The target, a CENP-V/GFA domain-containing protein from leotiomyceta: MPLAGHCLCKAVTYTVDMDEPLLVGYDHCDDCQRQSGSTYSLVAVVKKDKLTINGPVKTYSGSKGSSGKIVHRLFCSECGSPIAHDPDAAPEIIALKAGTFESELKQKLKPDTEIWTVGKLPFCQEHLAKPFTHMPE

The starting binder, a nanobody numbered sequentially along its chain: QVQLVETGGGLVQPGGSLRLSCTASGFDFSDSVMTWYRQAPGKQRELVAVIAAQTGRANYTDSVRGRFTISRDNTKNMVYLQMNSLKPEDTAVYYCNVLFGASWGQGTQVTVSS

The target offers a hydrophobic strand pair, Leu22 and Leu23, acidic groups at Glu20 and Asp112, and a patch formed by Pro87, Ala90 and Ile93. The binder's CDR2 lies along target residues 112 to 114, while CDR3 covers the patch. All structures here are computed rather than measured, as is every gain, loss or tie in binding. Each round edits the reference, the best design so far.

Problem. Round 1 makes Asn59Thr in CDR2. Asn59 hydrogen-bonds to the target's Glu20 and Pro21 backbone and rests against Leu22. True or false: the variant is predicted to outperform the reference.

Solution. False, the two roughly tie, and the reference stays. Threonine keeps the Leu22 contact and bonds to that residue's backbone, which may offset the bonds it gives up.

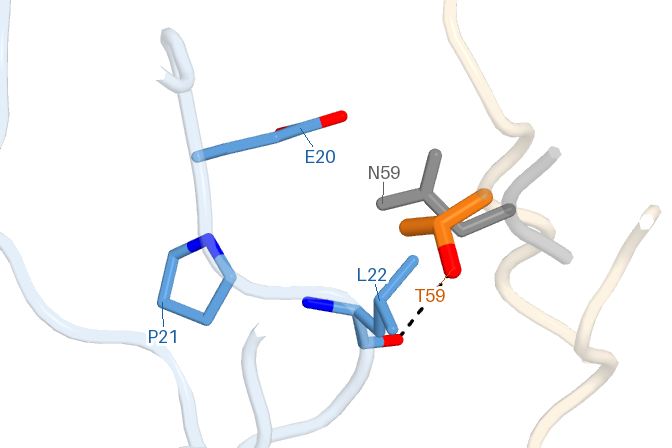
Asn59Thr beside target Glu20, Pro21 and Leu22, with the old side chain gray, the new one orange and the target's residues blue. Throughout, dashed lines are the polar contacts of just the one model drawn; the discussion ignores those that don't recur across predictions.

Problem. Round 2 combines Val33Met in CDR1 with Ala102Ile in CDR3. Val33 sits against the target's Leu23 and Thr113, and Ala102 against Ser67. Could you check whether this makes a stronger predicted partner?

Solution. No, a far weaker one, and both edits are dropped. The variant finds no reliable placement. Either larger side chain might crowd the interface, but their effects cannot be separated.

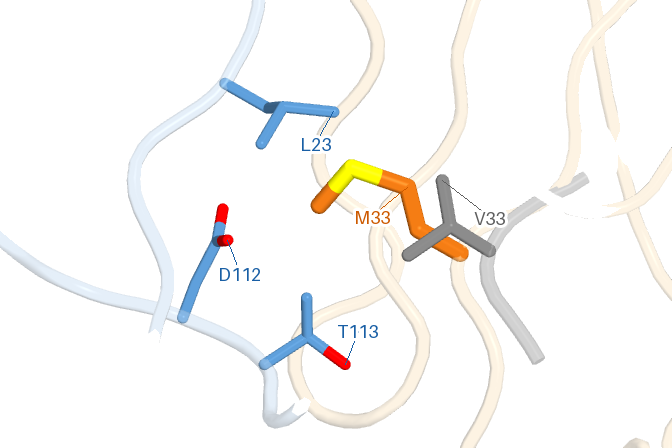
Val33Met with target Leu23, Asp112 and Thr113.

Problem. Round 3 brings Ala52Glu and Gln54Leu in CDR2, plus Ala102His. Ala52 touches the target's Asp112, and Ala102 its Ser67. Gln54 bonds to Thr113 and the Glu114 backbone and leans on Leu128. Are these edits tolerated without loss of predicted affinity?

Solution. No, much is lost, so none is kept. The binding geometry becomes uncertain. Glutamate beside Asp112 could be repelled, and leucine cannot make glutamine's side-chain hydrogen bonds, though no single edit can be blamed.

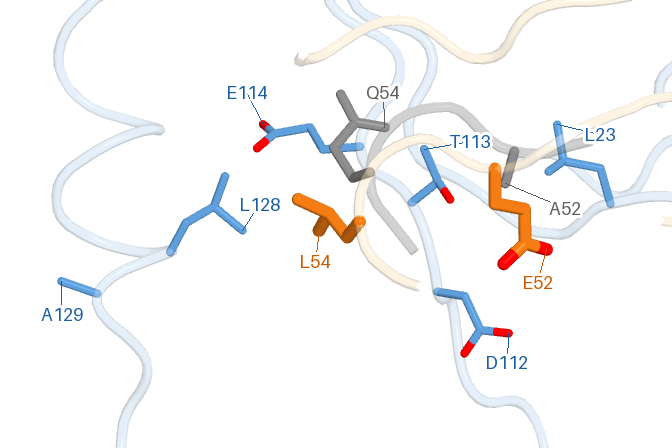
Ala52Glu and Gln54Leu near target Asp112, Thr113, Glu114 and Leu128.

Problem. Round 4 tries Val33Pro with Leu99Arg and Phe100Trp in CDR3. Val33 contacts the target's Leu23 and Thr113, Leu99 grazes Leu23, Ile93 and Ile115, and Phe100 covers the Pro87 patch. Is the variant expected to bind worse?

Solution. No, about equally, and the reference stands. In a shifted pose, proline keeps valine's partners and adds Ile115, arginine meets Trp116, and tryptophan spans Leu23, Val45, Ala90 and Ile93. The new packing may be balanced by the loss of binder Gln54's bond to Thr113.

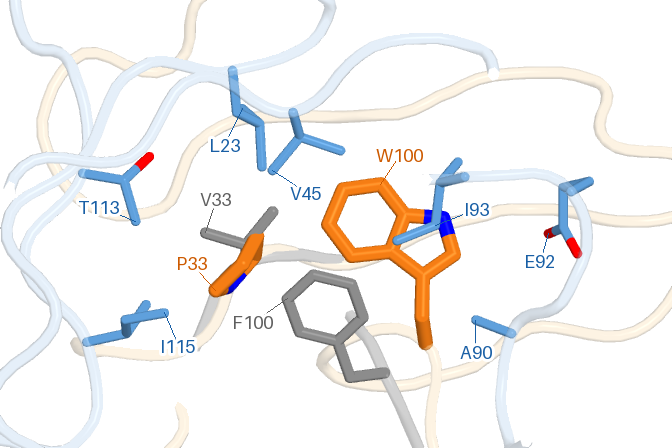
Phe100Trp and Val33Pro among target Leu23, Val45, Ala90, Ile93, Thr113 and Ile115.

Problem. Round 5 makes Ala52Tyr alone, where the alanine's methyl group meets the target's Asp112. In which direction does this push predicted binding?

Solution. Downward, and alanine stays. No dependable pose emerges, suggesting that the space beside Asp112 is too tight for a ring.

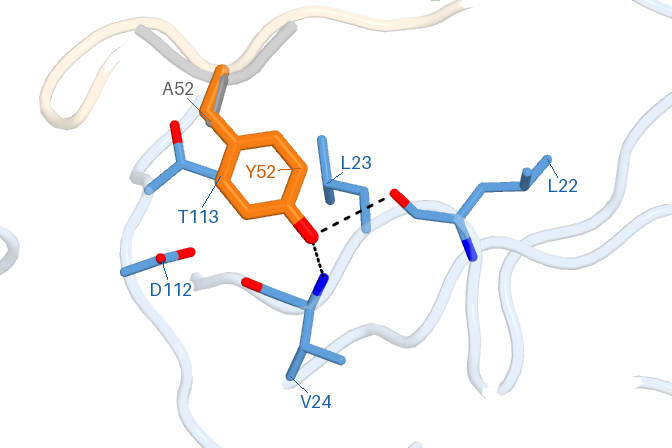
Ala52Tyr with target Leu23, Asp112 and Thr113.

Problem. Round 6 joins Ser30Lys in CDR1 to Ala53Ser and Gln54His in CDR2. Ser30 has no stable partner, Ala53 brushes the target's Thr113, and Gln54 engages Thr113, Glu114 and Leu128. Does the variant retain less predicted affinity than the reference?

Solution. No, it holds more and becomes the reference, with all three edits. Ser53 adds a hydrogen bond to Thr113. His54 preserves glutamine's bonds, extends its packing to Glu114 and Pro131, and pairs its backbone with Asp112's. Lys30 only skims Pro131. Elsewhere, binder Thr55 bonds to the Asp112 side chain and binder Asn74 to the Phe132 backbone. The richer network probably helps, although the credit belongs to the set.

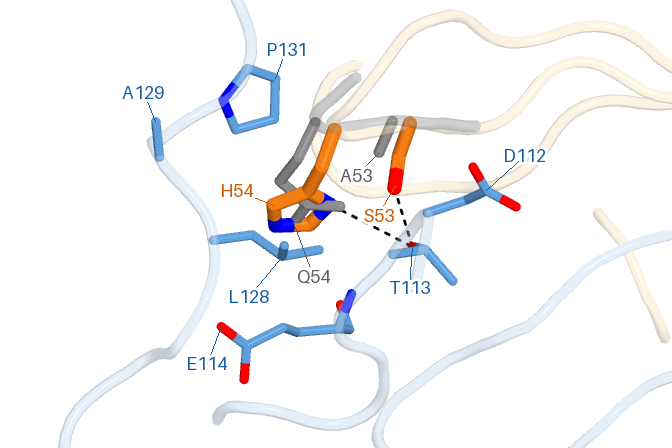
Gln54His and Ala53Ser along target Asp112, Thr113, Glu114, Leu128 and Pro131.

Problem. Round 7 introduces Gly56Ser and Asn59Tyr in CDR2, plus Leu99Trp. Gly56 lightly touches the target's Met135, Asn59 bonds to Glu20 and Pro21, and Leu99 grazes Leu23 and Ile93. True or false: the variant is predicted to beat the reference.

Solution. False, it underperforms and is set aside. Serine finds no lasting partner, tyrosine lies against Met18 and Leu22 without asparagine's bonds, and tryptophan meets Thr113 and Ile115. The binder shifts, perhaps to accommodate the rings, and its Val50 and His54 lose touch with Leu22 and Pro131, respectively.

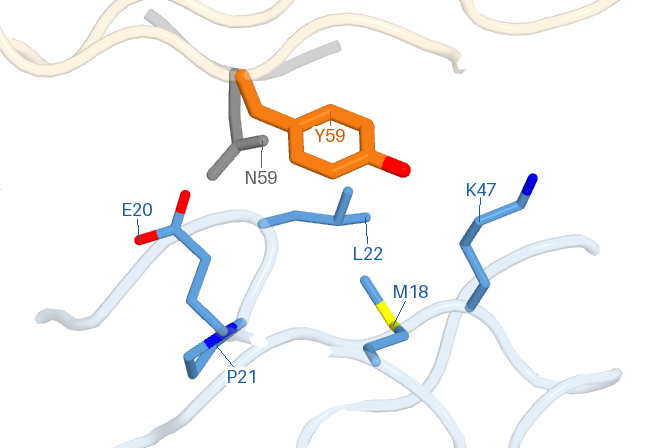
Asn59Tyr near target Met18, Glu20, Pro21 and Leu22.

Problem. Round 8 groups Asp31Lys in CDR1 with Phe100Leu and Ala102Ile. Asp31 skims the target's Glu114 and Pro131, Phe100 covers Pro87, Ala90 and Ile93, and Ala102 now touches Lys69. Does this give the target a stronger modelled partner?

Solution. No, an equivalent one, so nothing carries forward. Lysine forms a salt bridge with Glu126, and isoleucine reaches Ser67, Lys69 and Ala89. However, leucine keeps only Pro87, and binder His54 loses its Thr113 bond, so gains and losses may cancel. Isoleucine fitting here makes Val33Met the likelier cause in round 2.

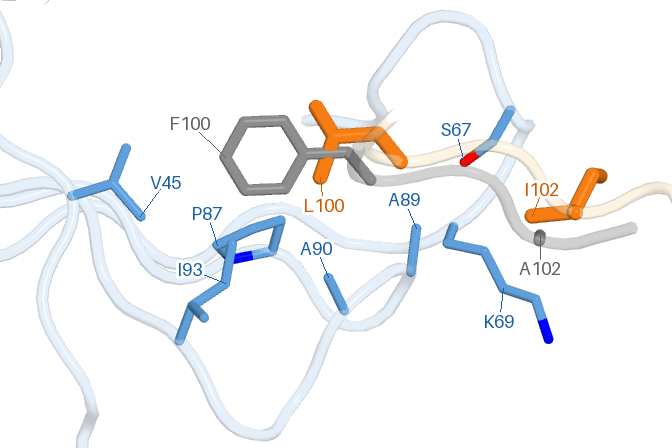
Phe100Leu and Ala102Ile with target Ser67, Lys69, Pro87, Ala89, Ala90 and Ile93.

Problem. Round 9 makes His54Tyr. The histidine bonds to the target's Asp112, Thr113 and Glu114 and nestles against Leu128 and Pro131. Is the edit tolerated without loss of computed affinity?

Solution. No, affinity falls, and histidine remains. Tyrosine contacts Thr113, Leu128 and Ala129 but makes none of those hydrogen bonds. The binder's framework residues Asn74 and Thr75 also lose bonds to the backbone of Phe132 and Thr133. The longer side chain seems to fit this polar niche poorly.

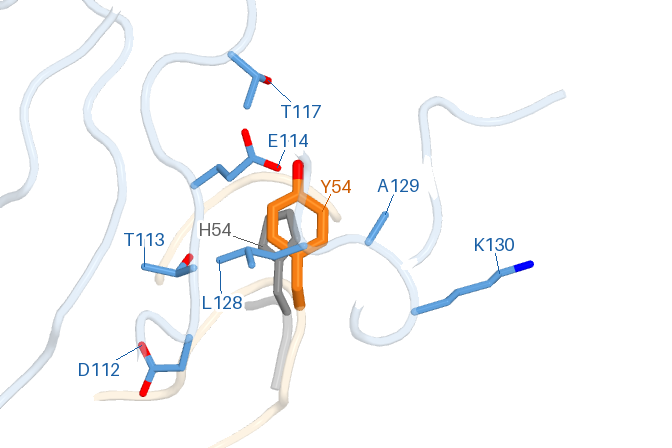
His54Tyr among target Asp112, Thr113, Glu114, Leu128 and Ala129.

Problem. Round 10 makes Lys30Met, at a CDR1 position just within reach of the target's Pro131. Is the variant expected to bind worse?

Solution. No, about the same, and lysine stays. Methionine settles against Pro131, but this peripheral contact apparently adds little.

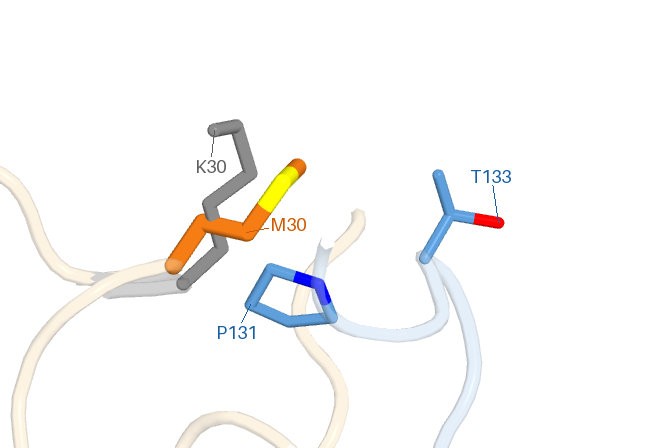
Lys30Met beside target Pro131 and Thr133.

Problem. Round 11 makes Leu99Ile in CDR3, where leucine only brushes the target's Leu23 and Ile93. Which way does predicted binding move?

Solution. Upward, and this variant becomes the reference. Isoleucine packs against Val45 and Ile93, and the neighboring Phe100 also reaches Val45. Branching nearer the backbone likely suits this hydrophobic surface, outweighing small losses such as binder Tyr37's bond to Glu92.

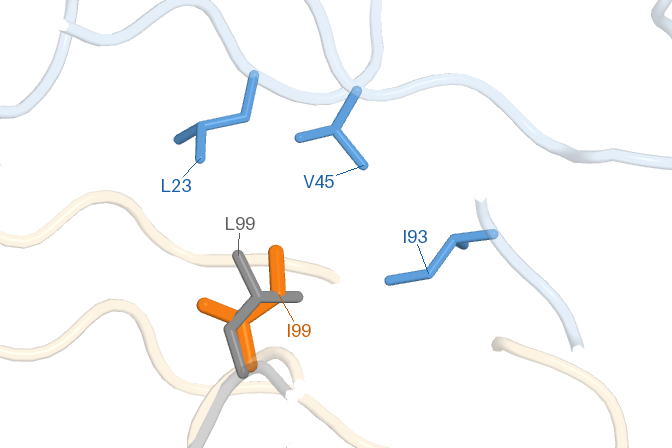
Leu99Ile with target Leu23, Val45 and Ile93.

Problem. Round 12 makes His54Glu. In this reference, histidine bonds to the target's Asp112 backbone and Thr113 and touches Glu114, Leu128 and Pro131. Does the variant retain less modelled affinity?

Solution. Yes, far less, and the edit is discarded. Glutamate bonds to Thr113 and the Glu114 backbone, but the pose moves, and both residue 54 and binder Thr55 lose a bond to Asp112. A negative charge near Asp112 and Glu114 is plausibly repelled.

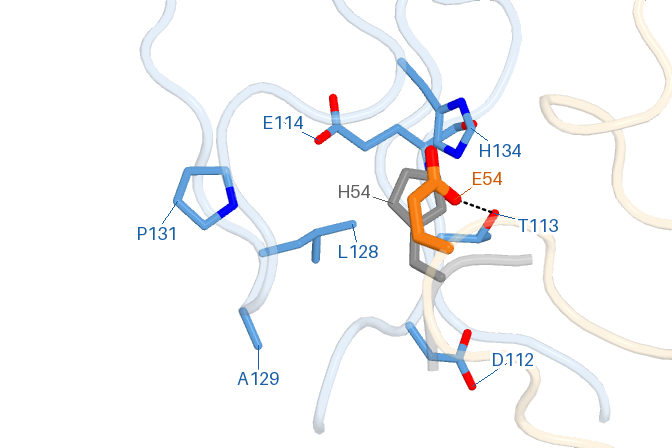
His54Glu near target Asp112, Thr113, Glu114, Leu128 and His134.

Problem. Round 13 makes Ala52Lys, replacing the methyl group that touches the target's Asp112. True or false: the variant is predicted to outperform the reference.

Solution. False, it falls far behind, and alanine is retained. Despite the complementary charge, no trustworthy pose results. Taken with the tyrosine and glutamate variants, this points to size as the limit.

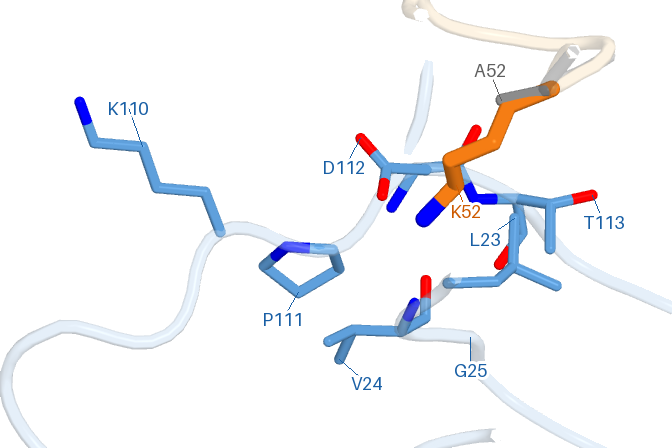
Ala52Lys, laid onto the earlier design's pose, with target Leu23, Pro111, Asp112 and Thr113.

Problem. Round 14 combines Ser53Thr, Arg57Tyr and Phe100Tyr. Ser53 bonds to the target's Thr113, Arg57 in CDR2 forms salt bridges with Glu20 and Asp112, and Phe100 covers Val45, Pro87, Ala90 and Ile93. Would you expect a stronger computed partner?

Solution. No, a weaker one, so the reference holds. The pose shifts, Thr53 has no steady partner, and Tyr100 misses Val45. Tyr57 rests on Leu23 and Asp112 but cannot form salt bridges. Losing these polar anchors is a likely cause, though no edit is tested alone.

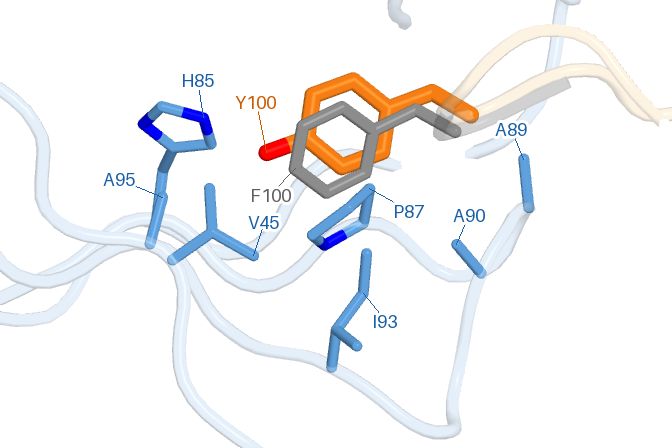
Phe100Tyr over target Val45, Pro87, Ala90 and Ile93.

Problem. Round 15 pairs Asp31Glu with Ala58Gly in CDR2. Asp31 grazes the target's Thr113, Glu114 and Pro131, while Ala58 has no stable partner. Is the pair tolerated without loss of predicted affinity?

Solution. Yes, and it even improves, so both edits are kept. The longer glutamate packs against Pro131, while glycine makes no steady contact. Binder Arg57 loses its packing against Asp112, and Phe100 its contact with Val45, so the contacts do not fully explain the gain.

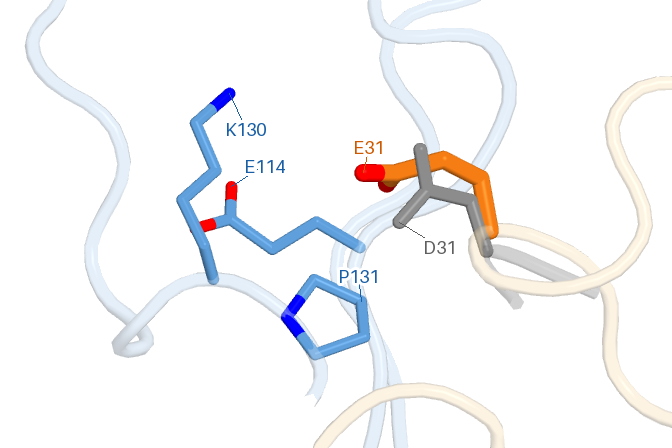
Asp31Glu beside target Glu114, Lys130 and Pro131.

The best design carries Ser30Lys, Asp31Glu, Ala53Ser, Gln54His, Ala58Gly and Leu99Ile. It is predicted to bind far better than the start, with moderate confidence in the modelled interface.

Its sequence: QVQLVETGGGLVQPGGSLRLSCTASGFDFKESVMTWYRQAPGKQRELVAVIASHTGRGNYTDSVRGRFTISRDNTKNMVYLQMNSLKPEDTAVYYCNVIFGASWGQGTQVTVSS

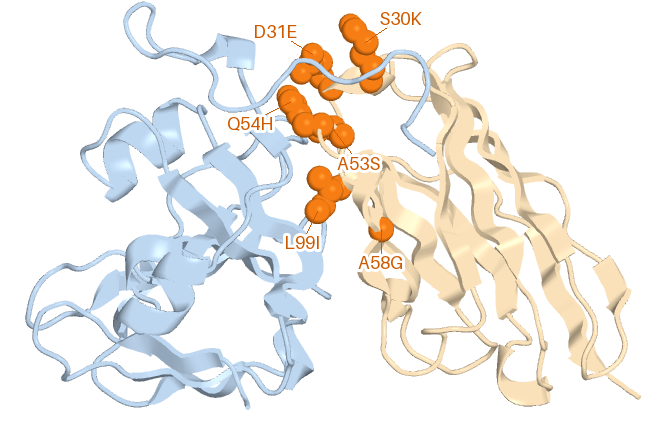
The whole final complex, with the target pale blue, the binder pale orange and side chains that differ from the start as orange spheres.

The predictions favor a close-fitting, polar CDR2 along the target's residues 112 to 114: a tiny alanine at binder position 52, hydrogen-bonding serine, histidine and threonine at 53 to 55, and arginine at 57 to bridge Glu20 and Asp112. Asparagine or threonine serves at 59, beside Leu22. In CDR3 they favor isoleucine at 99 against the target's Val45 and Ile93, with phenylalanine at 100 over Pro87 and Ala90. Binder position 33 appears to suit a compact side chain, while 30 accepts lysine or methionine.

They argue against bulk at binder position 52, whatever its charge, and against tyrosine or glutamate at 54. Less certainly, since these edits come in groups, they discourage methionine at 33 and large rings that sacrifice polar contacts at 57 and 59.